Designing a minibinder against a YdhG-like protein

The target is a YdhG-like domain-containing protein from Levilactobacillus brevis: MTINDYLIDIDSNHQADFTALYQLLQDLLLNASQKINYGMSAFYSGKHPIIYLAAAKNHLGLYPTPGPIKHFAAALSSYRTSKGAIQIPYNQALPVQLITDIVQFRLQELKTAD

The starting design is an 88-residue minibinder: SEEELKELLELLSWMNREDLEDFADILAKYLKQKYGMRNPKVSITIEEISPDRSIIDVNINDDDGKSLSLRYEVERVGDKATVRDLSN

Predicted complex (target, then binder):
């Protein structure tokens, strides 16, 4: 399954929002490999997942694992979150700097875990 | 692959009920698209046994009477997670 095949099945009202998030992550993660696993888009550093994303029914889902969510809890206070998930509302500007910071923190976690 | 499944199951172990419902809907659409399943319905539940151990149940049914029930244990020891298939 390609990213274009995945986009076709996203609700037409949400395709632009998903594409914007996907392109932001793609720009931040130029050297990461990309896969669609079980309906989720994922970026990998080698064999390690960096971050997942998906178009859920009522929001974009961003799944950076628990470390970044815990670390950036204060900055994430205006978003609904769980231990492993961040809900980004549709039809709203992406928090580009916050997502950038989250991705950079996650990459640093993977470096120190090696 | 099994590694990708293991990593996804670890991710699911961190989801709350709302997130699991979102993923179940996403998975159902994937199953319809990829495998042509007719009106697939997915239910995912997680029972936290301890902060480091969770049981994940995945149930999949479609209108053609196909069903699949999967049960996994996710356990974290230090920086590593293990996944055990408990399905019958």
């Amino acid at each position: 399954m390609t990213i274009n095949d995945y986009l076709i099945d996203i609700d037409s009202n949400h395709q632009a929002d998903f594409t914007a998030l996907y392109q932001l992550l793609q720009d931040l993660l130029l050297n990461a490999s990309q896969k669609i696993n079980y309906g989720m888009s994922a970026f990998y550093s080698g064999k390690h997942p960096i971050i997942y994303l998906a178009a859920a029914k009522n929001h974009l889902g961003l799944y950076p694992t628990p470390g970044p969510i815990k670390h950036f809890a204060a900055a994430l206070s205006s978003y609904r979150t769980s231990k492993g998930a961040i809900q980004i509302p549709y039809n709203q500007a992406l928090p580009v700097q916050l997502i950038t910071d989250i991705v950079q923190f996650r990459l640093q976690e993977l470096k120190t875990a090696d | 692959s099994e590694e990708e499944l293991k990593e996804l199951l670890e991710l699911l172990s961190w989801m709350n009920r709302e997130d699991l419902e979102d993923f179940a809907d996403i998975l159902a659409k994937y199953l319809k698209q990829k495998y042509g399943m007719r009106n697939p319905k997915v239910s995912i539940t997680i029972e936290e046994i301890s902060p480091d151990r969770s049981i994940i149940d995945v149930n999949i049914n479609d209108d053609d009477g196909k069903s699949l029930s999967l049960r996994y244990e996710v356990e974290r020891v230090g920086d590593k997670a293990t996944v055990r298939d408990l399905s019958n």

The binder lays two helices across a site made largely of strands and loops. Helix 1 runs from target K35 and N37, past Y52 and Y63, to P66 and K83. Helix 2 returns from target R80 and Q87, past A56 and M40, to M1 and D9. Both helices touch target Y38.

All structures and effects described here are computed predictions and may not reflect real binding. Each variant is made from the best design so far and compared with it.

1. W14Y changes a helix 1 residue that rests against target T65, P66 and K83 and shares a backbone hydrogen bond with G84. Predicted affinity rises, and the change is carried forward. Y14 keeps the contacts with P66 and K83, though not the others, while binder E4 engages target K35, N37 and Y44 more fully. The smaller ring may let the whole helix settle better.

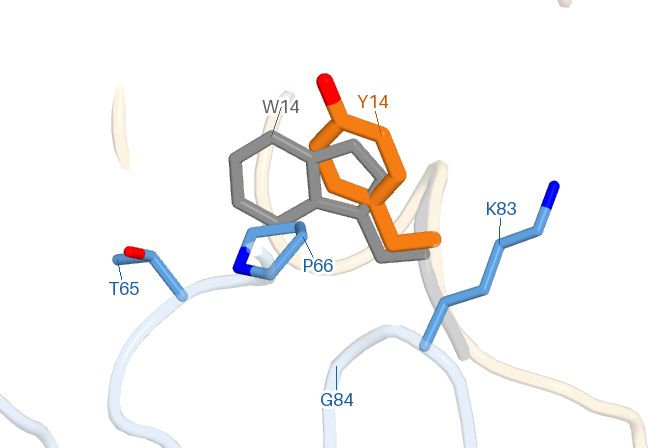
W14Y beside target T65, P66, K83 and G84, with the old side chain gray, the new one orange and target residues blue. These views use one predicted model apiece and draw its polar contacts as dashes; the text counts only contacts that most of the models share.

2. Y14D, M15Y and D19K alter the turn between the helices. Binder Y14 touches target P66 and K83, M15 touches Y63, and D19 hydrogen-bonds to S82 and lies against A85. The variant is expected to be a far weaker binder. It cannot be placed reliably on the target, so its contacts are unknown. Losing a ring, adding bulk and reversing a charge could each contribute.

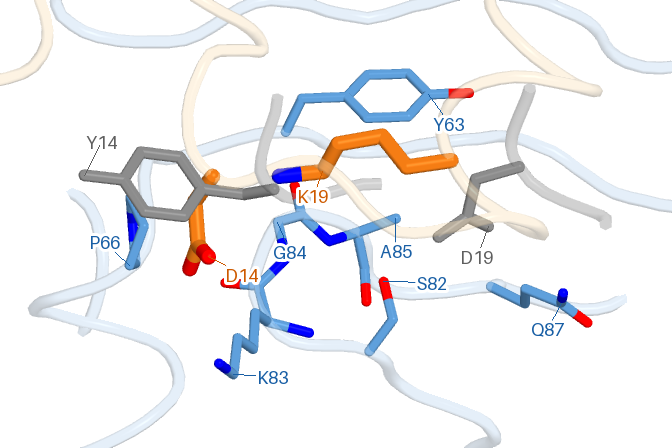
Y14D and D19K, laid onto the earlier design's pose, near target Y63, P66, S82, K83 and A85.

3. L8I and F23Y change one residue in each helix: L8 touches target Y38 and Y52, and F23 touches target M40. The pair is predicted to strengthen binding, and both are kept. I8 lies against target N37, Y38 and M40, while Y23 retains M40 and adds a hydrogen bond to the backbone of Y38. The added hydroxyl is a plausible source of the gain, but so is the fit of isoleucine.

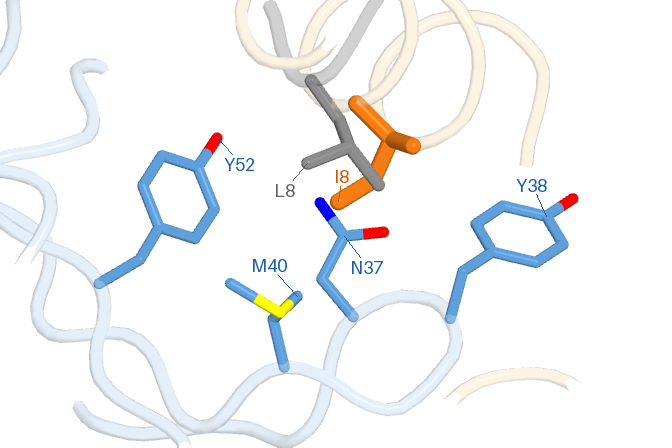
L8I among target N37, Y38, M40 and Y52.

4. This variant combines L5F in helix 1 with D22S and L27V in helix 2. L5 grazes target Y38, L27 rests on that ring, and D22 touches target A56 and hydrogen-bonds to H59. Predicted affinity falls sharply. F5 still only grazes Y38, S22 loses the hydrogen bond, and V27 has no lasting contact. The binder shifts, and its E4 loses a salt bridge to target K35. Shortening two side chains probably removes support from helix 2.

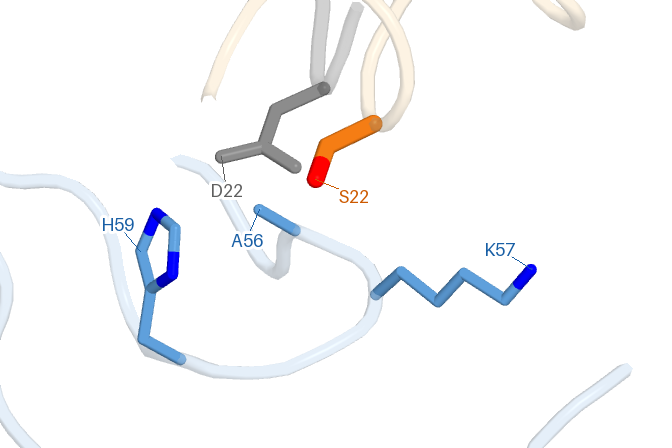
D22S beside target A56, K57 and H59.

5. E4D and E7D shorten two acids in helix 1, while R76H changes a strand residue off the interface. E4 forms a salt bridge with target K35, touches Y38 and makes a backbone hydrogen bond with N37. E7 hydrogen-bonds to target N37 and Y44 and touches P49. The set is predicted to be helpful and becomes part of the best design so far. D4 keeps the salt bridge, D7 keeps the bond to Y44, and binder Q33 gains one to target D9. Aspartate may hold these partners with less flexibility to lose, though no change is tested alone.

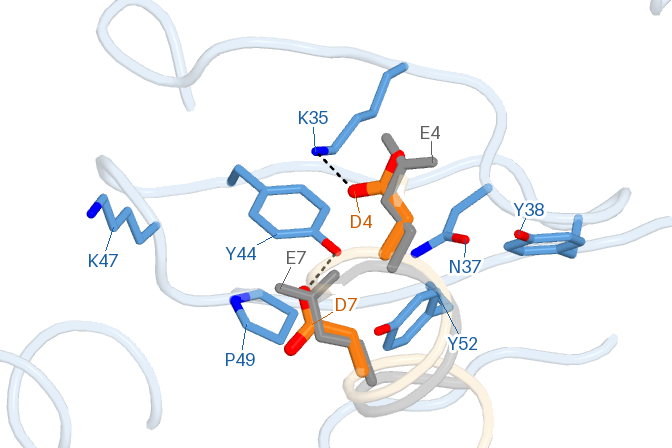
E4D and E7D near target K35, N37, Y44 and P49.

6. L5R replaces a leucine lying on target Y38. With it come R17E in helix 2 and I46K in strand 1, at positions with no regular target partner. The variant is inferior by the score. R5 still reaches Y38 and the other two stay off the target, but hydrogen bonds from binder D4 to target N37 and from binder Q33 to target D9 disappear. The new charges may disturb either the interface or the binder's own fold.

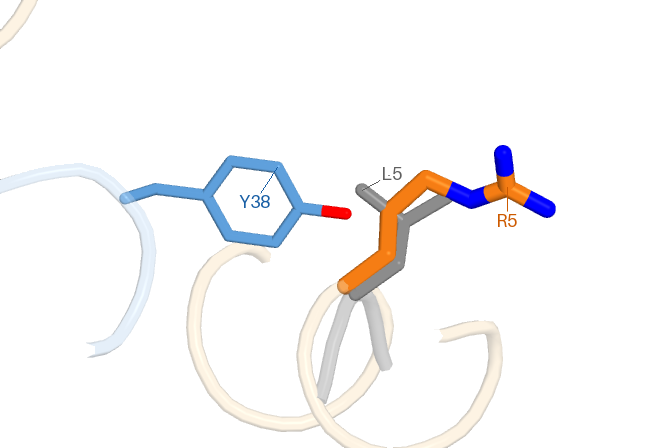
L5R next to target Y38.

7. Y23I and Y30L replace two rings in helix 2. Y23 touches target M40 and bonds to the backbone of Y38, and Y30 spans target M1, I36, Y38 and G39. The changes are predicted to weaken binding. I23 keeps M40 but has no hydroxyl for the hydrogen bond, and L30 reaches only Y38. This surface seems to suit the breadth and polar tip of tyrosine.

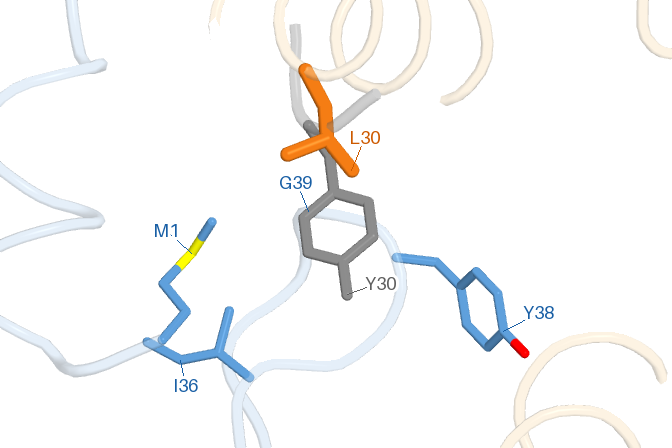
Y30L with target M1, I36, Y38 and G39.

8. D7L, L11V and D22S involve both helices. D7 hydrogen-bonds to target Y44, L11 sits against target Y52 and Y63, and D22 bonds to target H59. The combination is predicted to be very harmful. L7 stays against Y44 and P49 without the hydrogen bond, V11 touches M40 as well as both tyrosines, and S22 only brushes A56 and H59. The lost polar contacts are a likely cause. D22S also appears in variant 4, which casts suspicion on it without isolating it.

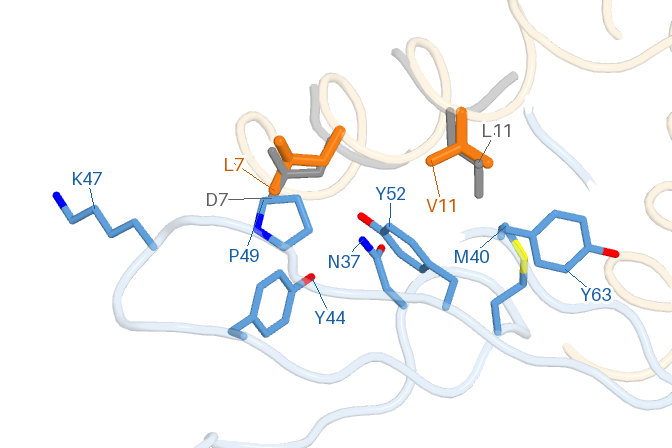
D7L and L11V near target M40, Y44, P49, Y52 and Y63.

9. D4E, L11V and Q33E come together. D4 pairs with target K35, and L11 touches target Y52 and Y63. Q33, late in helix 2, touches target M1 and hydrogen-bonds to D9 and the backbone of D5. A weaker binder is expected. E4 keeps the salt bridge, but V11 loses Y63, and E33 gives up both hydrogen bonds while placing a negative charge near D9. Repulsion and thinner packing probably both matter.

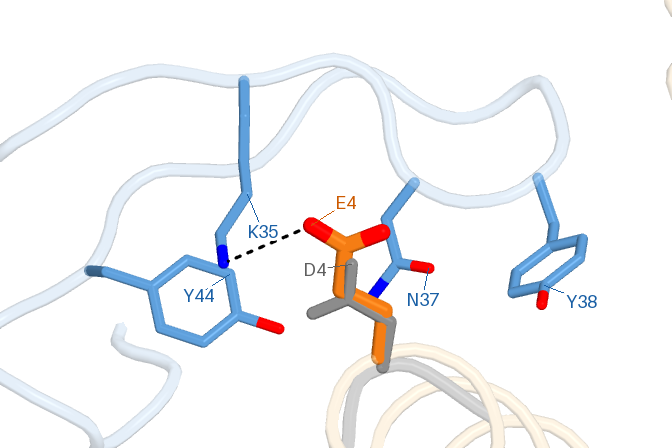
D4E beside target K35, N37, Y38 and Y44.

10. Q33R alone replaces the glutamine that bonds to target D5 and D9. Predicted affinity is about the same, and Q33 stays. R33 still touches target M1 and forms a salt bridge with D9 in place of the hydrogen bonds. The trade may be even because charged groups give up favorable contact with water when they pair.

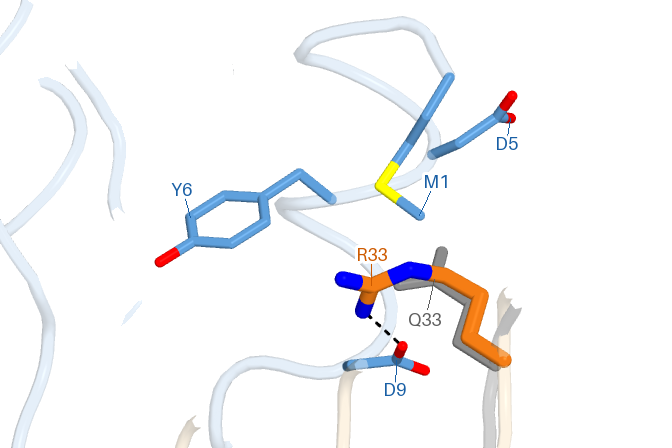
Q33R with target M1, D5, Y6 and D9.

11. D19E lengthens the acid early in helix 2 that hydrogen-bonds to target S82. The change is predicted to be harmless, but brings no clear gain and is not kept. E19 holds S82 and adds contact with A85. Elsewhere, binder E18 and D22 lose their hydrogen bonds to target Q87 and H59, so gains and losses may cancel.

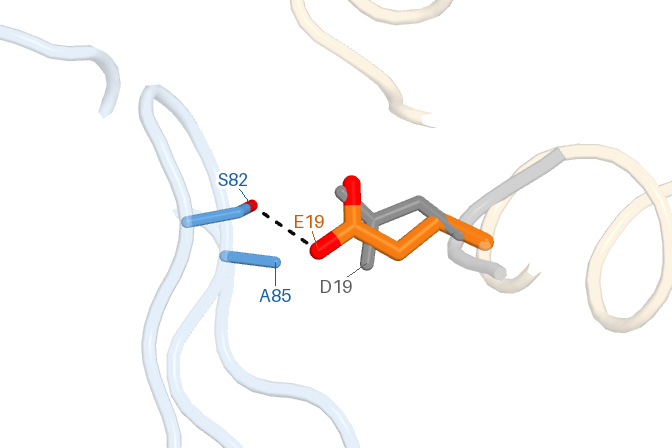
D19E beside target S82 and A85.

12. L5V, D19S and Q33R alter the binder's contacts with target Y38, S82 and D9, respectively. The variant is about level by the score, and the best design so far stands. V5 still lies on Y38, S19 only skims S82 and A85, and R33 pairs with D9 while touching the target's M1 and I8. The hydrogen bond from position 19 appears dispensable here, perhaps because binder N16 now touches S82.

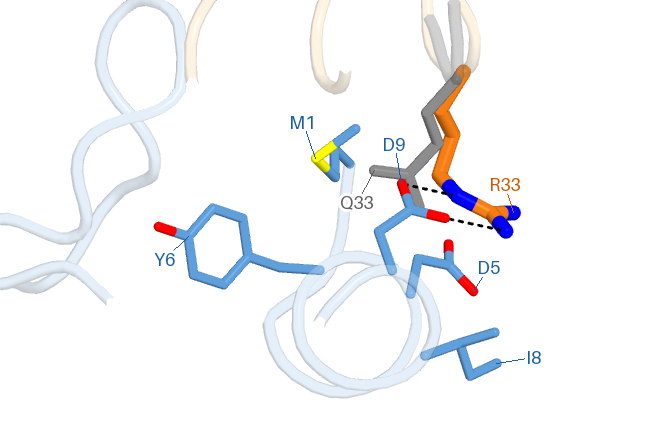
Q33R among target M1, D5, Y6, I8 and D9.

13. D4L, Y14L and Q33A put aliphatic side chains at three edges of the interface. D4 pairs with target K35, Y14 touches target P66 and K83 and by now has a backbone bond to G84, and Q33 bonds to target D5 and D9. Binding is predicted to weaken greatly. L4 touches target N37 and Y44, L14 keeps P66 and K83, and A33 hardly reaches the target. The salt bridge and hydrogen bonds of these positions are all gone, and nonpolar contact apparently cannot replace them.

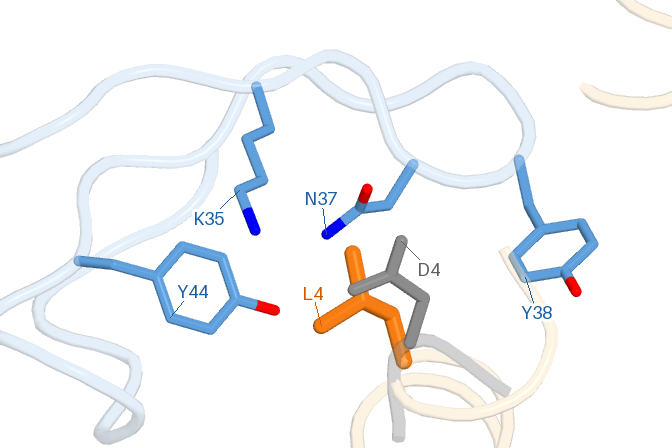
D4L near target K35, N37, Y38 and Y44.

14. Q33H puts a ring in place of the amide that touches target M1 and bonds to D5 and D9. Predicted affinity holds roughly steady, and the change is not adopted. H33 hydrogen-bonds to D9 but lets go of M1 and D5. Together with Q33R, this suggests that various side chains serve here if they offer D9 a polar partner.

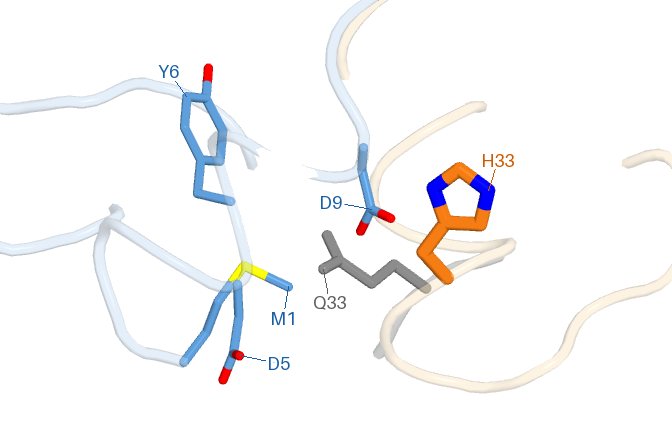
Q33H with target M1, D5, Y6 and D9.

15. I8F comes with E18P and Y30H. Binder I8 touches target N37, Y38 and M40. E18, near the start of helix 2, pairs with target R80 and bonds to Q87, and Y30 covers target M1, I36, Y38 and G39. The set is predicted to be harmful. F8 trades N37 for Y52, P18 has no stable partner, and H30 keeps only M1 and G39. Binder D7 also loses target Y44. The larger F8 may displace helix 1 while H30 covers less surface.

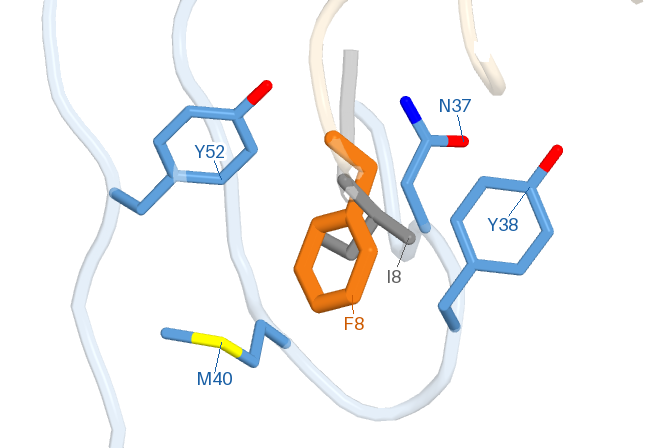
I8F among target N37, Y38, M40 and Y52.

16. D4Q, I26W and Y30V replace the acid paired with target K35, a helix 2 residue lying on target G39 and A54, and the ring over target I36 and Y38. The variant is far inferior by the score. Q4 keeps the backbone bond to target N37 but has no salt bridge, W26 lies on Y38 and G39, and V30 loses regular contact. Binder D19 also loses its bond to target S82. Lost charge pairing and a reshaped helix 2 surface may both contribute.

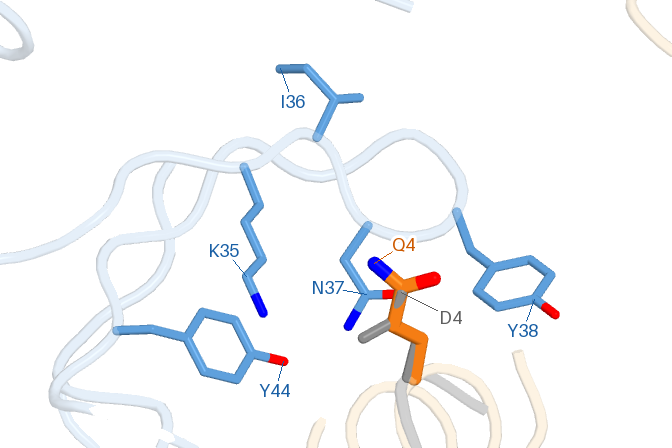
D4Q beside target K35, I36, N37, Y38 and Y44.

17. E18N exchanges the acid that engages target R80 and Q87 for a shorter, neutral amide. The variant is expected to bind about as well, and E18 stays. N18 makes no persistent contact with the target, so the original salt bridge and hydrogen bond seem to add little, perhaps because water competes for them.

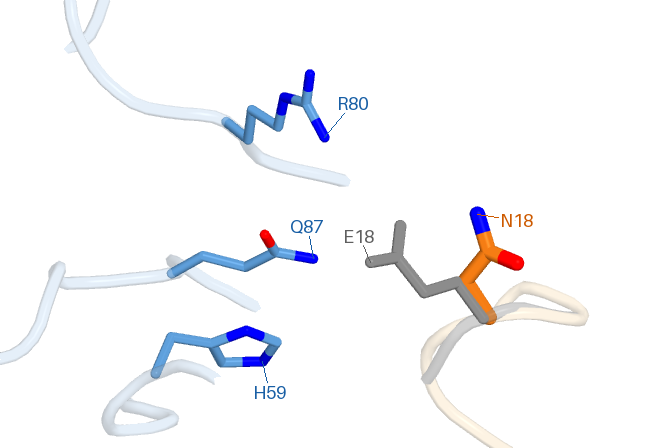
E18N near target H59, R80 and Q87.

18. M15Y, now by itself, changes the loop residue between the helices that touches target Y63. Predicted affinity falls steeply. Y15 touches both Y63 and A85, but binder D7 loses packing against target Y44, E18 its bond to Q87, and I26 its contact with A54. These differences hardly explain so large a fall, though a rigid ring may fit poorly where flexible methionine adapts. The same change could account for much of the outcome of variant 2.

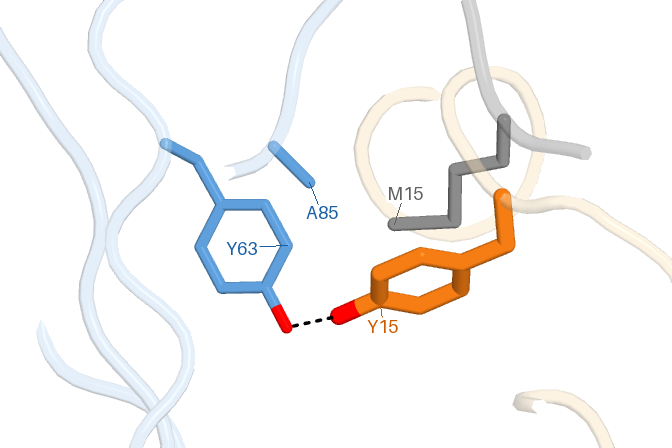
M15Y beside target Y63 and A85.

19. I26H puts a polar ring in the middle of helix 2, where isoleucine rests on target G39 and A54. The change is predicted to weaken binding. H26 leaves both for target Y6, while binder E18 and D19 lose their links to target R80 and S82. A compact nonpolar side chain probably fits better over these small residues.

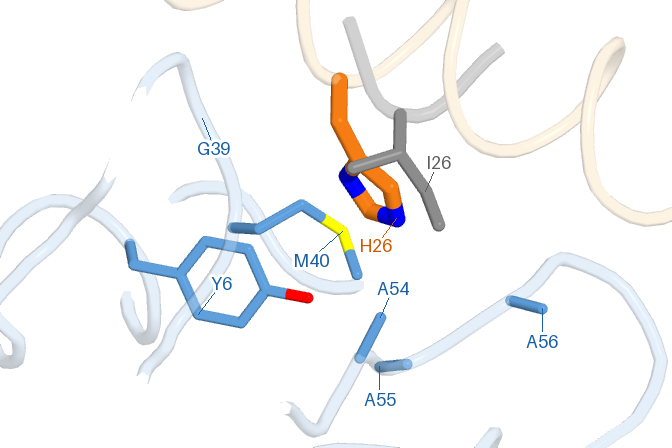
I26H with target Y6, G39, M40, A54, A55 and A56.

The best design overall is variant 5, which carries E4D, E7D, L8I, W14Y, F23Y and R76H. Its interface is predicted with confidence, and it is expected to be a far stronger binder than the starting design.

Its sequence is: SEEDLKDILELLSYMNREDLEDYADILAKYLKQKYGMRNPKVSITIEEISPDRSIIDVNINDDDGKSLSLRYEVEHVGDKATVRDLSN

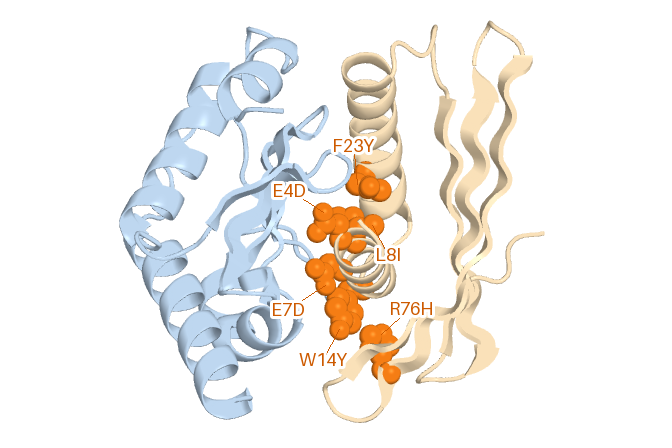
The final complex, with the target pale blue, the binder pale orange and side chains that differ from the start as orange spheres.

For this target, the predictions favor a nonpolar center over target Y38, G39, M40, Y52 and Y63. The binder supplies it with aliphatic side chains at I8, L11 and I26, a flexible M15, and L27 against Y38. Tyrosine is favored at binder position 14, against target P66 and K83, at 23, where it bonds to the backbone of target Y38, and at 30, where it covers a broad patch. Single changes support the choices at 14, 15 and 26, while the others rest on combined changes.

Around this center, the predictions favor short acids at binder positions 4, 7 and 22, facing target K35, Y44 and H59, again on evidence from combined changes. Binder position 33 accepts glutamine, histidine or arginine as a partner for target D9. There is also latitude at binder positions 5, 18 and 19, where valine, asparagine, and glutamate or serine, respectively, leave predicted affinity about level.

The clearest things to avoid in the binder are tyrosine at 15 and histidine at 26. Less directly, the predictions argue against removing the acids at 4, 7 and 22, shrinking the side chains at 11, 23 and 30, and placing an acid at 33 beside target D9.